# Reading a nanobody interface with acylphosphatase

Target, a bacterial acylphosphatase: MPTRKFEVKGRVQGVGFRWFTRTQAINLGLSGTTRNMLNGDVEVVLEGSDKDLAKMKSLLKKGPPSSRVDEVDSREVKEDLGLGFEILPTSSE

Starting binder, a 118-residue nanobody: QVQLVESGGGLVQPGGSLRLSCVDSRSLFGLGEMNWYRQAPGKERELVAALSSNGITSYADSVKGRFTISRDNAKNTVYLQMRDLKPEDTAVYYCNLELFGPGFEAPWGQGTQVTVSS

Modelled complex:
């Protein structure tokens, strides 16, 4: 199954975005990770079908009620994700 | 209900040092990610430093080597030690705790002013 990295831009940190993302990913049975980035973005990496990844992108564009999502960039990546979904420590990369 | 209280801000000369403190009345710092943000006049709020629940730290490039985030669980306090302060560090500094789990909370403090001026 494909793996995609999403870069979520806007007022997206400190508003519960990572917990929202985890909740949605678990509901869809997707493996992946999310973390805050030092540039102010939220990073999301997901492995799933193209259909489920498109659904997740739509959910990321909405975000939790306290957020303002300005842009969601995505690209396919080659990462070996474990089972389940994990919130990772904040990173510069 | 979580209340975060920042302190330790003030006026300091370039090259000086300050230590900011953030106190959490419910002792929840070990359960989430602790962050320091800052906001200068006319600019957007920026992430300065983060400390994960397992002790991993991250810093903005502009403060690496000068700022250190740490915590003292016995005092329910997160610190931002700032050294070699520059005029560009002038901002209101906010602490933020992002808790993960059912009943999610992401409380913010009220901010403490840091002014670096000769």
């Amino acid at each position: 199954m494909p793996t995609r990295k999403f870069e979520v831009k806007g007022r997206v940190q400190g508003v519960g975005f990572r917990w929202f993302t985890r909740t949605q990913a678990i509901n869809l049975g997707l493996s992946g990770t999310t973390r805050n980035m030092l540039n102010g973005d939220v990073e999301v990496v997901l492995e799933g079908s193209d259909k489920d990844l498109a659904k997740m992108k739509s959910l990321l564009k909405k975000g939790p009620p306290s957020s303002r999502v300005d842009e969601v960039d995505s690209r396919e990546v080659k990462e070996d994700l474990g089972l389940g979904f994990e919130i990772l420590p904040t990173s510069s990369e | 209900q979580v209340q975060l209280v920042e302190s330790g801000g003030g006026l300091v000369q370039p090259g000086g040092s300050l230590r900011l403190s953030c106190v959490d009345s419910r002792s929840l710092f070990g359960l989430g990610e602790m962050n320091w943000y800052r906001q200068a006049p006319g600019k957007e709020r920026e992430l300065v430093a983060a400390l994960s629940s397992n002790g991993i730290t991250s810093y903005a490039d502009s403060v690496k080597g000068r700022f250190t985030i740490s915590r003292d669980n016995a005092k329910n306090t997160v610190y931002l030690q700032m050294r070699d302060l520059k005029p560009e560090d002038t901002a209101v500094y906010y602490c933020n705790l992002e808790l993960f789990g059912p009943g999610f909370e992401a409380p913010w403090g009220q901010g403490t002013q840091v002014t670096v001026s000769s």

Numbering runs sequentially along each chain rather than following an antibody scheme. All structures here are computed models, and every binding outcome is a prediction drawn from them.

## The site

The nanobody meets the target's Q13–G16 loop, the helix beginning at F17–W19, the N36–L38 segment, and the I87–S91 stretch near its C-terminus. Binder E33 and E98 form salt bridges with target R18, while binder F100 lies against target R18, W19 and I87. CDR2 covers target P89 and T90.

Each round edits the working design, meaning the best so far, and is judged against it. Edited positions always belong to the binder.

## The CDR loops around the site

Round 1 makes N54T in CDR2 and E98R in CDR3. The bottom line is much poorer predicted binding. N54 has no lasting contact, but E98 pairs with target R18 and hydrogen bonds to the target's G14 backbone. The variant cannot be placed reliably, plausibly because arginine puts one positive charge against another.

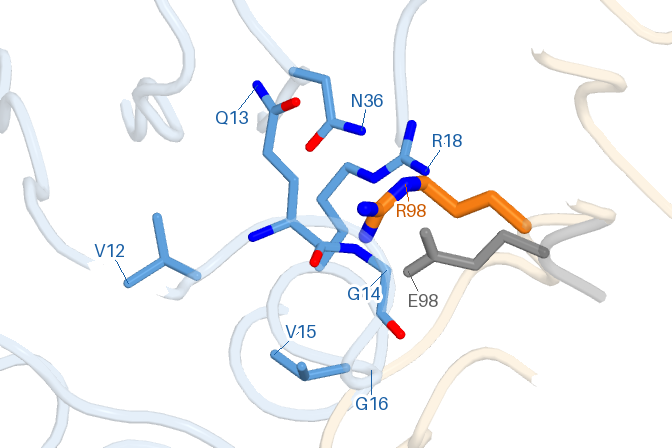
E98R, laid onto the earlier pose near target G14 and R18, with the old side chain gray, the new one orange and target residues blue. Dashes in these pictures mark polar contacts in a single prediction; the text follows the consensus of the predictions, so the two can differ.

Round 2 tries S58F and Y59F in CDR2. Carrying them, the nanobody is predicted to be a far weaker binder. S58 hydrogen bonds to the backbone of target T90, while Y59 only grazes target L38. No dependable pose emerges. Phenylalanine at 58 removes a hydroxyl and adds bulk, and either could disrupt the fit.

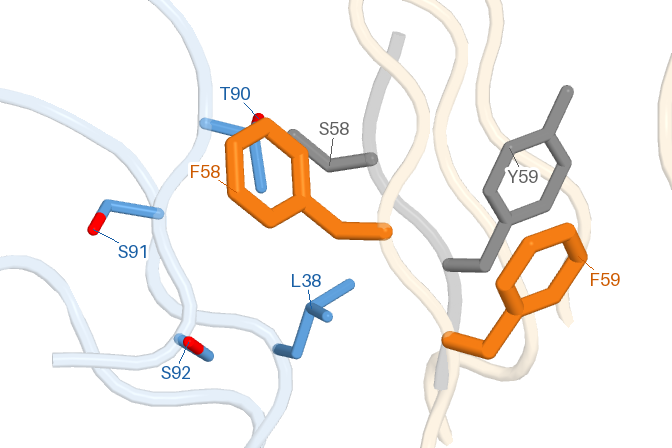
S58F and Y59F beside target L38, T90 and S91.

Round 3 brings S52F in CDR2 and A106S in CDR3. With these, the binder is expected to rank above the working design. S52 reaches only target P89, whereas phenylalanine spans I87, L88 and P89, a nonpolar surface suited to a ring. Position 106 goes from brushing target G14 to resting against G14 and V15. Either edit may help, and both are carried forward.

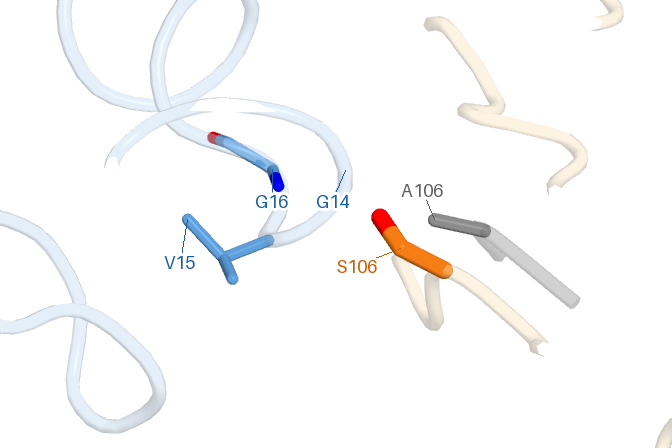
A106S beside target G14, V15 and G16.

Round 4 pairs N35T in CDR1 with E98Y. Predicted binding comes out much poorer. Position 35 loses a faint contact with target T90. E98 gives up its salt bridge and its hydrogen bonds to the target backbone at G14, G16 and F17. Tyrosine instead lies against target R18, W19 and I87, apparently competing with binder F100, which loses the first two.

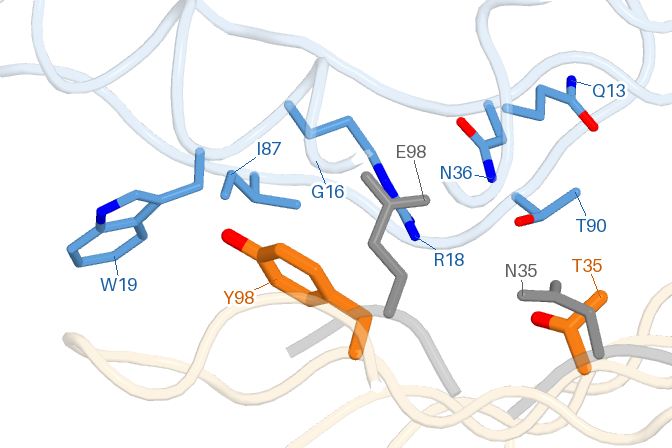
E98Y and N35T with target R18, W19, I87 and T90.

Round 5 makes F29S and G30R in CDR1. The resulting nanobody is modelled as a stronger binder, and it becomes the working design. Neither position holds a steady contact before or after, so the contacts do not explain the gain.

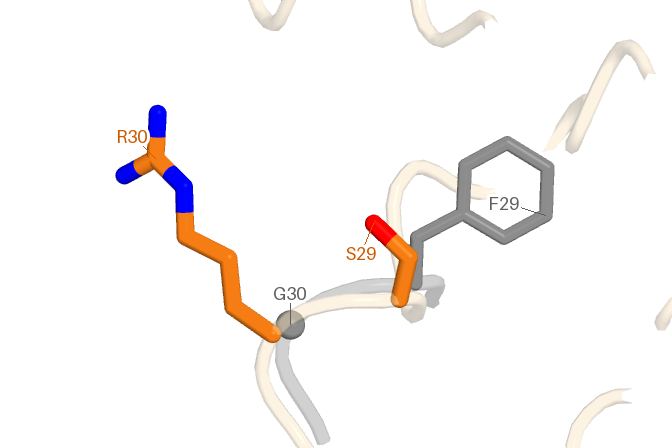
F29S and G30R, with no target residue close enough to draw.

## The contacts around target T90 and W19

Round 6 combines S58E with P102A in CDR3. The variant is predicted to rank far below the working design. Glutamate touches target L38, T90 and S91 but lacks serine's hydrogen bond. Position 102 loses its light touch on target W19, and hydrogen bonds from binder G101 to target W19 and binder S106 to target G14 disappear. Extra contact at 58 seemingly cannot offset these losses.

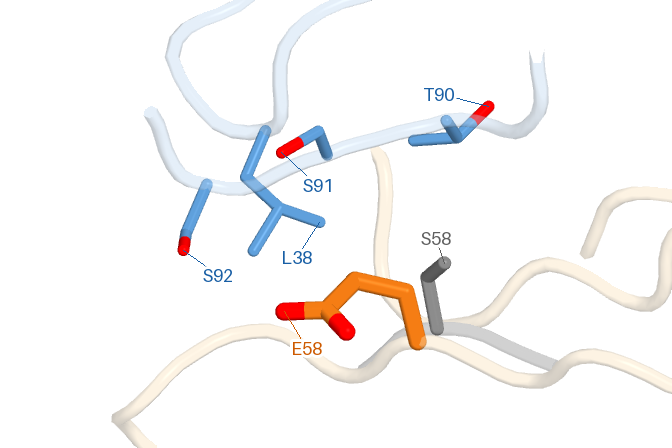
S58E beside target L38, T90 and S91.

Round 7 tests L99A and S106N in CDR3. On balance, predicted binding is about unchanged. Position 99 loses a marginal contact with target W19. Asparagine at 106 keeps target V15 but lets go of G14, while binder E98 trades some contacts for others, including a hydrogen bond to target N36. The working design stays.

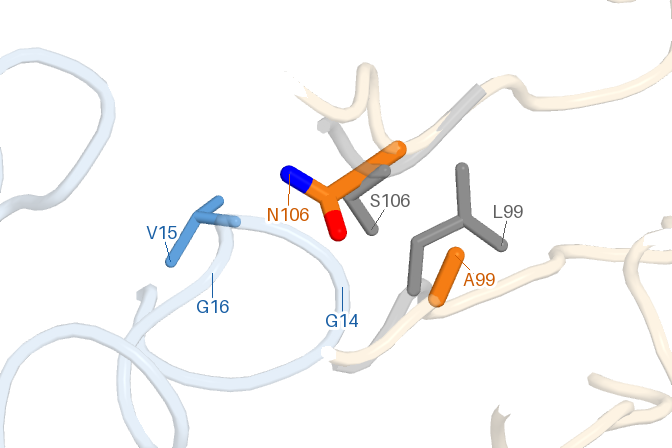
S106N and L99A, shown with target G14, V15 and G16.

Round 8 makes A50G in CDR2 and F100M in CDR3. Carrying both, the nanobody is expected to bind far more weakly. Glycine loses alanine's contact with target T90, and binder S58 loses its hydrogen bond there. Methionine keeps target I87 but not R18 or W19. A flexible chain probably substitutes poorly for a flat ring against arginine and tryptophan.

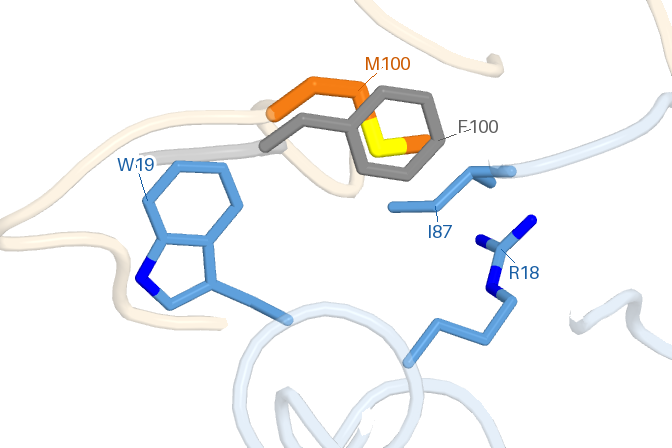
F100M with target R18, W19 and I87.

Round 9 pairs S58Q with F100M. This binder is predicted to rank well below the working design, a large drop. Methionine again reaches only target I87, and binder S106 loses its hold on target G14 and V15. Glutamine touches target L38 and T90 without serine's hydrogen bond, suggesting that polarity at 58 needs the right length too.

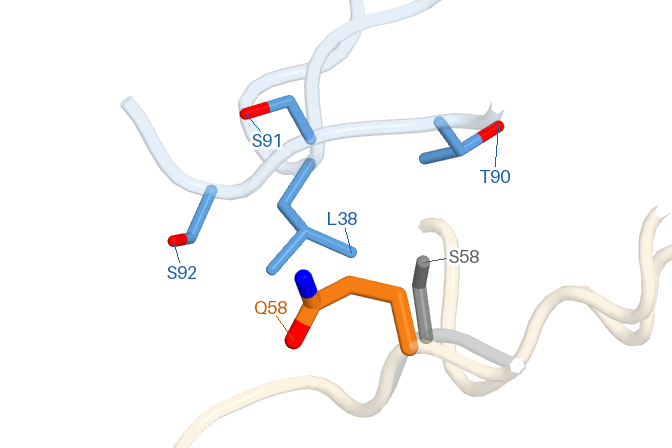
S58Q beside target L38, T90 and S91.

Round 10 tries F52L and E98L. The upshot is much poorer predicted binding, with no trustworthy pose. Leucine at 52 offers less surface than the ring covering target I87–P89. At 98, it can neither pair with target R18 nor accept backbone hydrogen bonds, so it probably suits this polar spot badly.

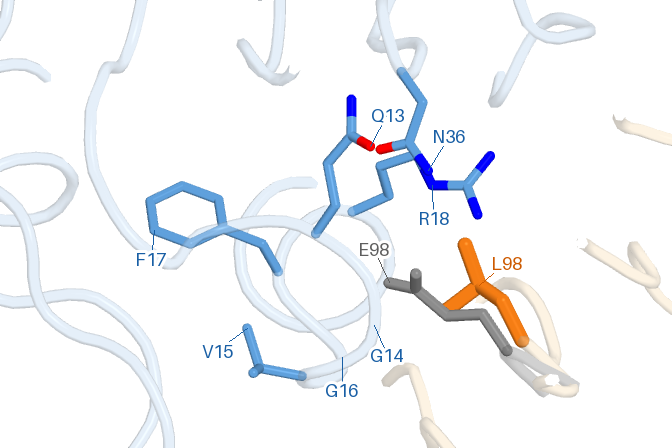
E98L, laid onto the earlier pose near target G14, G16, F17 and R18.

## The tip of CDR3

Round 11 makes L99M and F104Y. With them aboard, the nanobody is modelled as much the same binder as the working design, which stays. Methionine, like leucine, only skims target W19. Tyrosine keeps phenylalanine's contacts with target W19 and F20, exchanging G16 for P64 and P65 with no evident net benefit.

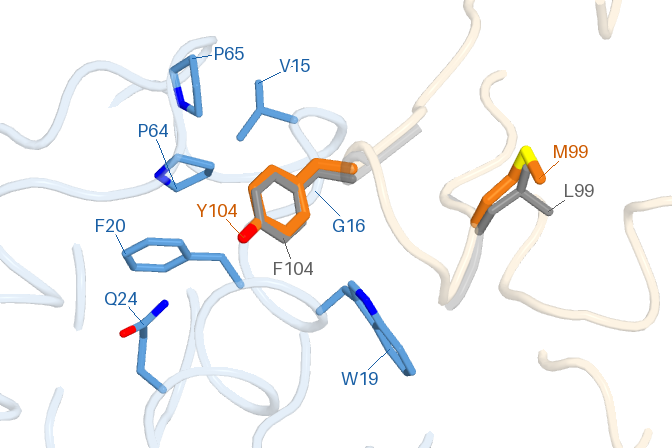
F104Y and L99M, shown with target W19, F20, P64 and P65.

Round 12 introduces G101A and F104G. The binder is expected to rank above the working design, and both edits are kept. Position 101 retains its backbone hydrogen bond to target W19. Glycine at 104 gives up target F20 and only brushes G16 and W19, while binder P102 settles against W19. Moving the flexible glycine may let the loop seat better, although neither edit is tested alone.

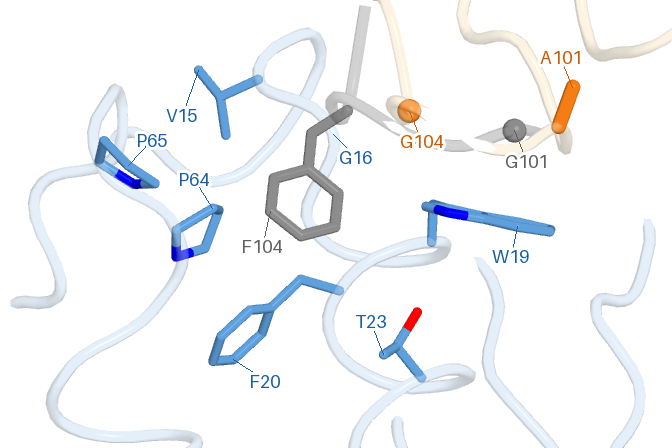
F104G and G101A near target G16, W19 and F20.

## CDR2 and CDR3 across the interface

Round 13 tests F52R and S58A. The bottom line is poorer predicted binding. Arginine replaces the ring's nonpolar contacts with hydrogen bonds to the target backbone at I87 and L88. Alanine still touches target T90 but has no hydroxyl to bond with it. The new hydrogen bonds apparently do not repay what is lost.

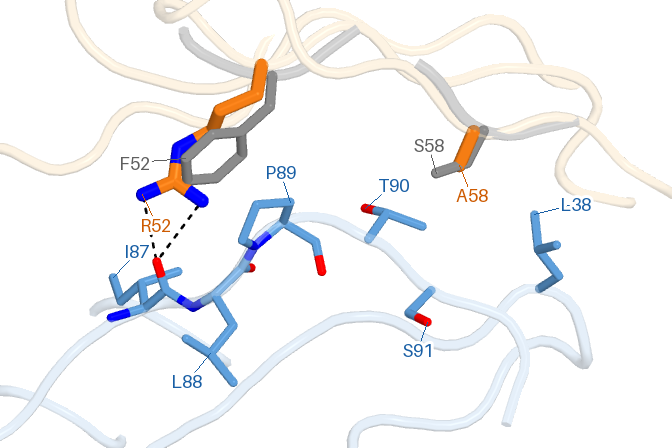
F52R and S58A along target I87, L88, P89 and T90.

Round 14 makes Y59W and, at the base of CDR3, N96M. Carrying this pair, the nanobody is predicted to be a far weaker binder. Position 59 still only grazes target L38. Methionine presses closer to target G14, and binder E105 moves against G14 and V15. Binder S106 loses those same residues, and binder A101 loses its bond to target W19, suggesting a displaced loop.

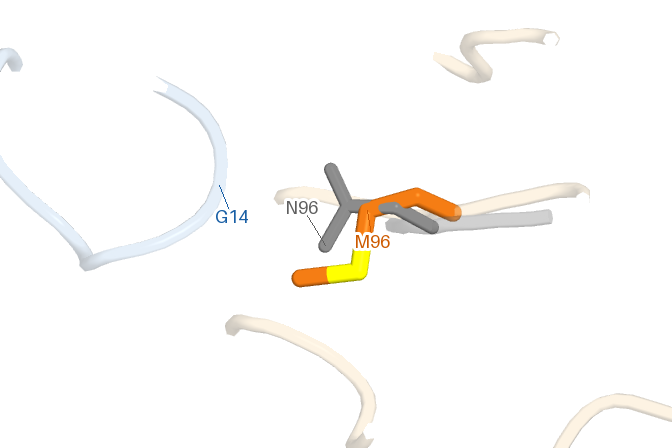
N96M beside target G14.

Round 15 combines F52S and G104Y. The variant is predicted to rank below the working design. Serine retreats from target I87–P89 to P89 alone, while tyrosine reaches target W19, F20, P64 and P65. Since tyrosine matched phenylalanine at 104 in round 11, this may reflect undoing parts of the gains from both rounds 3 and 12.

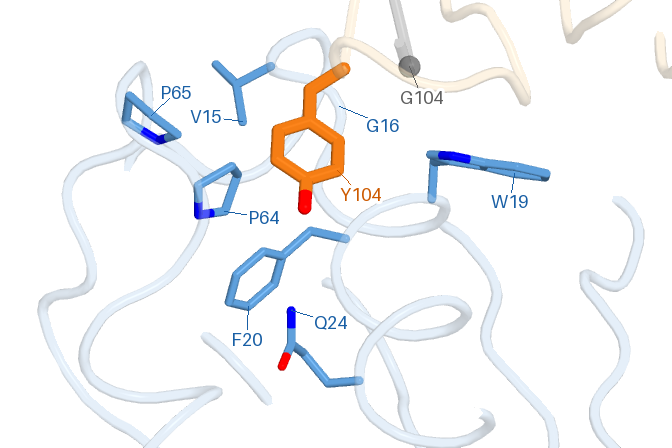
G104Y with target W19, F20, P64 and P65.

Round 16 tries G103A and G104A. The net result is poorer predicted binding. Position 103 loses its slight contact with target W19 as 104 gains a firmer one, and binder S106 shifts its hydrogen bond from target G14 to G16. Glycine permits backbone angles that alanine resists, so the turn may be strained.

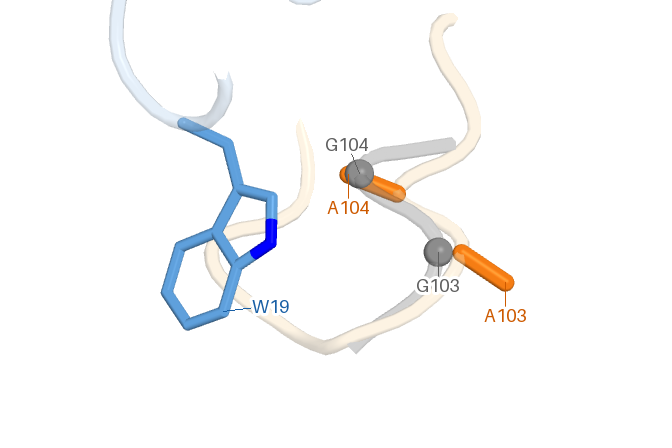
G104A and G103A near target W19.

Round 17 makes S58V and G104L. So edited, the nanobody is expected to be a much weaker binder. Valine touches target L38 and T90 but cannot supply serine's hydrogen bond, and binder A50 comes away from T90. Leucine at 104 finds no stable partner, and binder S106 loses its bond to target G14. Added hydrophobicity seems a poor exchange for these bonds.

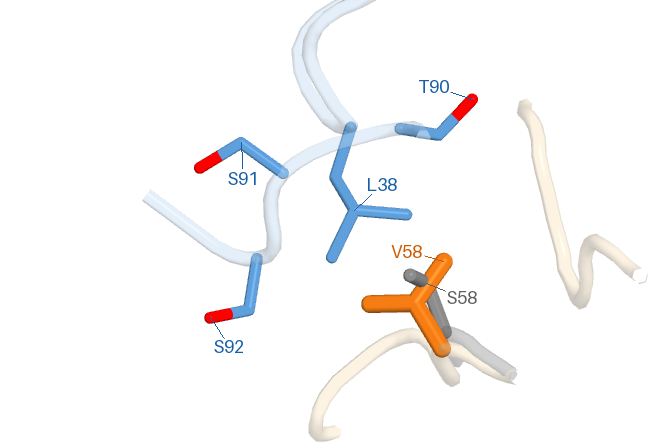
S58V beside target L38, T90 and S91.

Round 18 pairs Y59R with E98R. The binder is predicted to rank far below the working design and cannot be placed reliably. Y59 has only its faint contact with target L38 to lose. E98 ties together target G14, G16, R18 and N36, so charge reversal is the likelier cause, as in round 1.

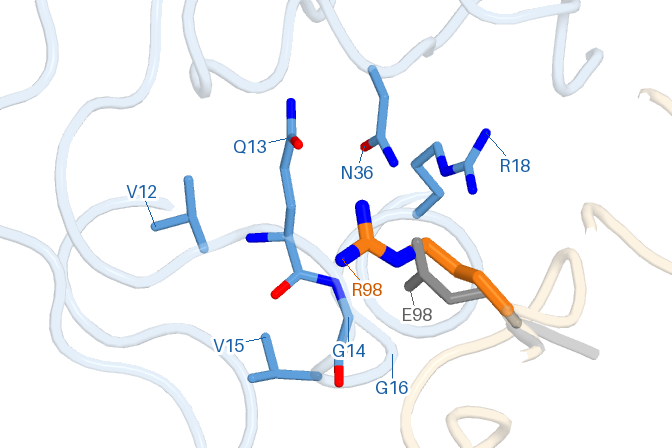
E98R, laid onto the earlier pose near target G14, G16, R18 and N36.

## What this target wants

The best design comes from round 12 and carries F29S, G30R, S52F, G101A, F104G and A106S. It is predicted to bind far better than the start, with a confidently modelled interface.

Final sequence: QVQLVESGGGLVQPGGSLRLSCVDSRSLSRLGEMNWYRQAPGKERELVAALFSNGITSYADSVKGRFTISRDNAKNTVYLQMRDLKPEDTAVYYCNLELFAPGGESPWGQGTQVTVSS

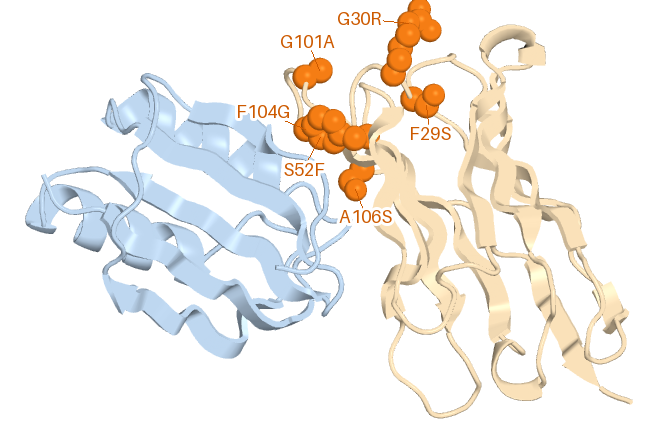
The final complex, with the target pale blue, the binder pale orange and side chains that differ from the start as orange spheres.

Because edits come in pairs, preferences at single positions remain inferences. The predictions favor glutamate at binder 98, facing target R18 and the neighbouring backbone, and a small hydroxyl, serine, at binder 58 beside target T90. Every variant replacing either fares worse. They also favor phenylalanine at binder 52, over target I87–P89, and at binder 100, against target R18, W19 and I87.

In CDR3, the favored tip is A101, P102, G103 and G104, lying by target W19, with binder S106 at target G14 and V15. Binder 99 appears tolerant, and S29 with R30 is favored without direct contact. Binder E33, Y37, L47, I56 and W108 also form the interface but are never varied.

The predictions argue against positive or uncharged side chains at 98, larger ones at 58, loss of the rings at 52 and 100, and extra contacts gained at the expense of existing hydrogen bonds.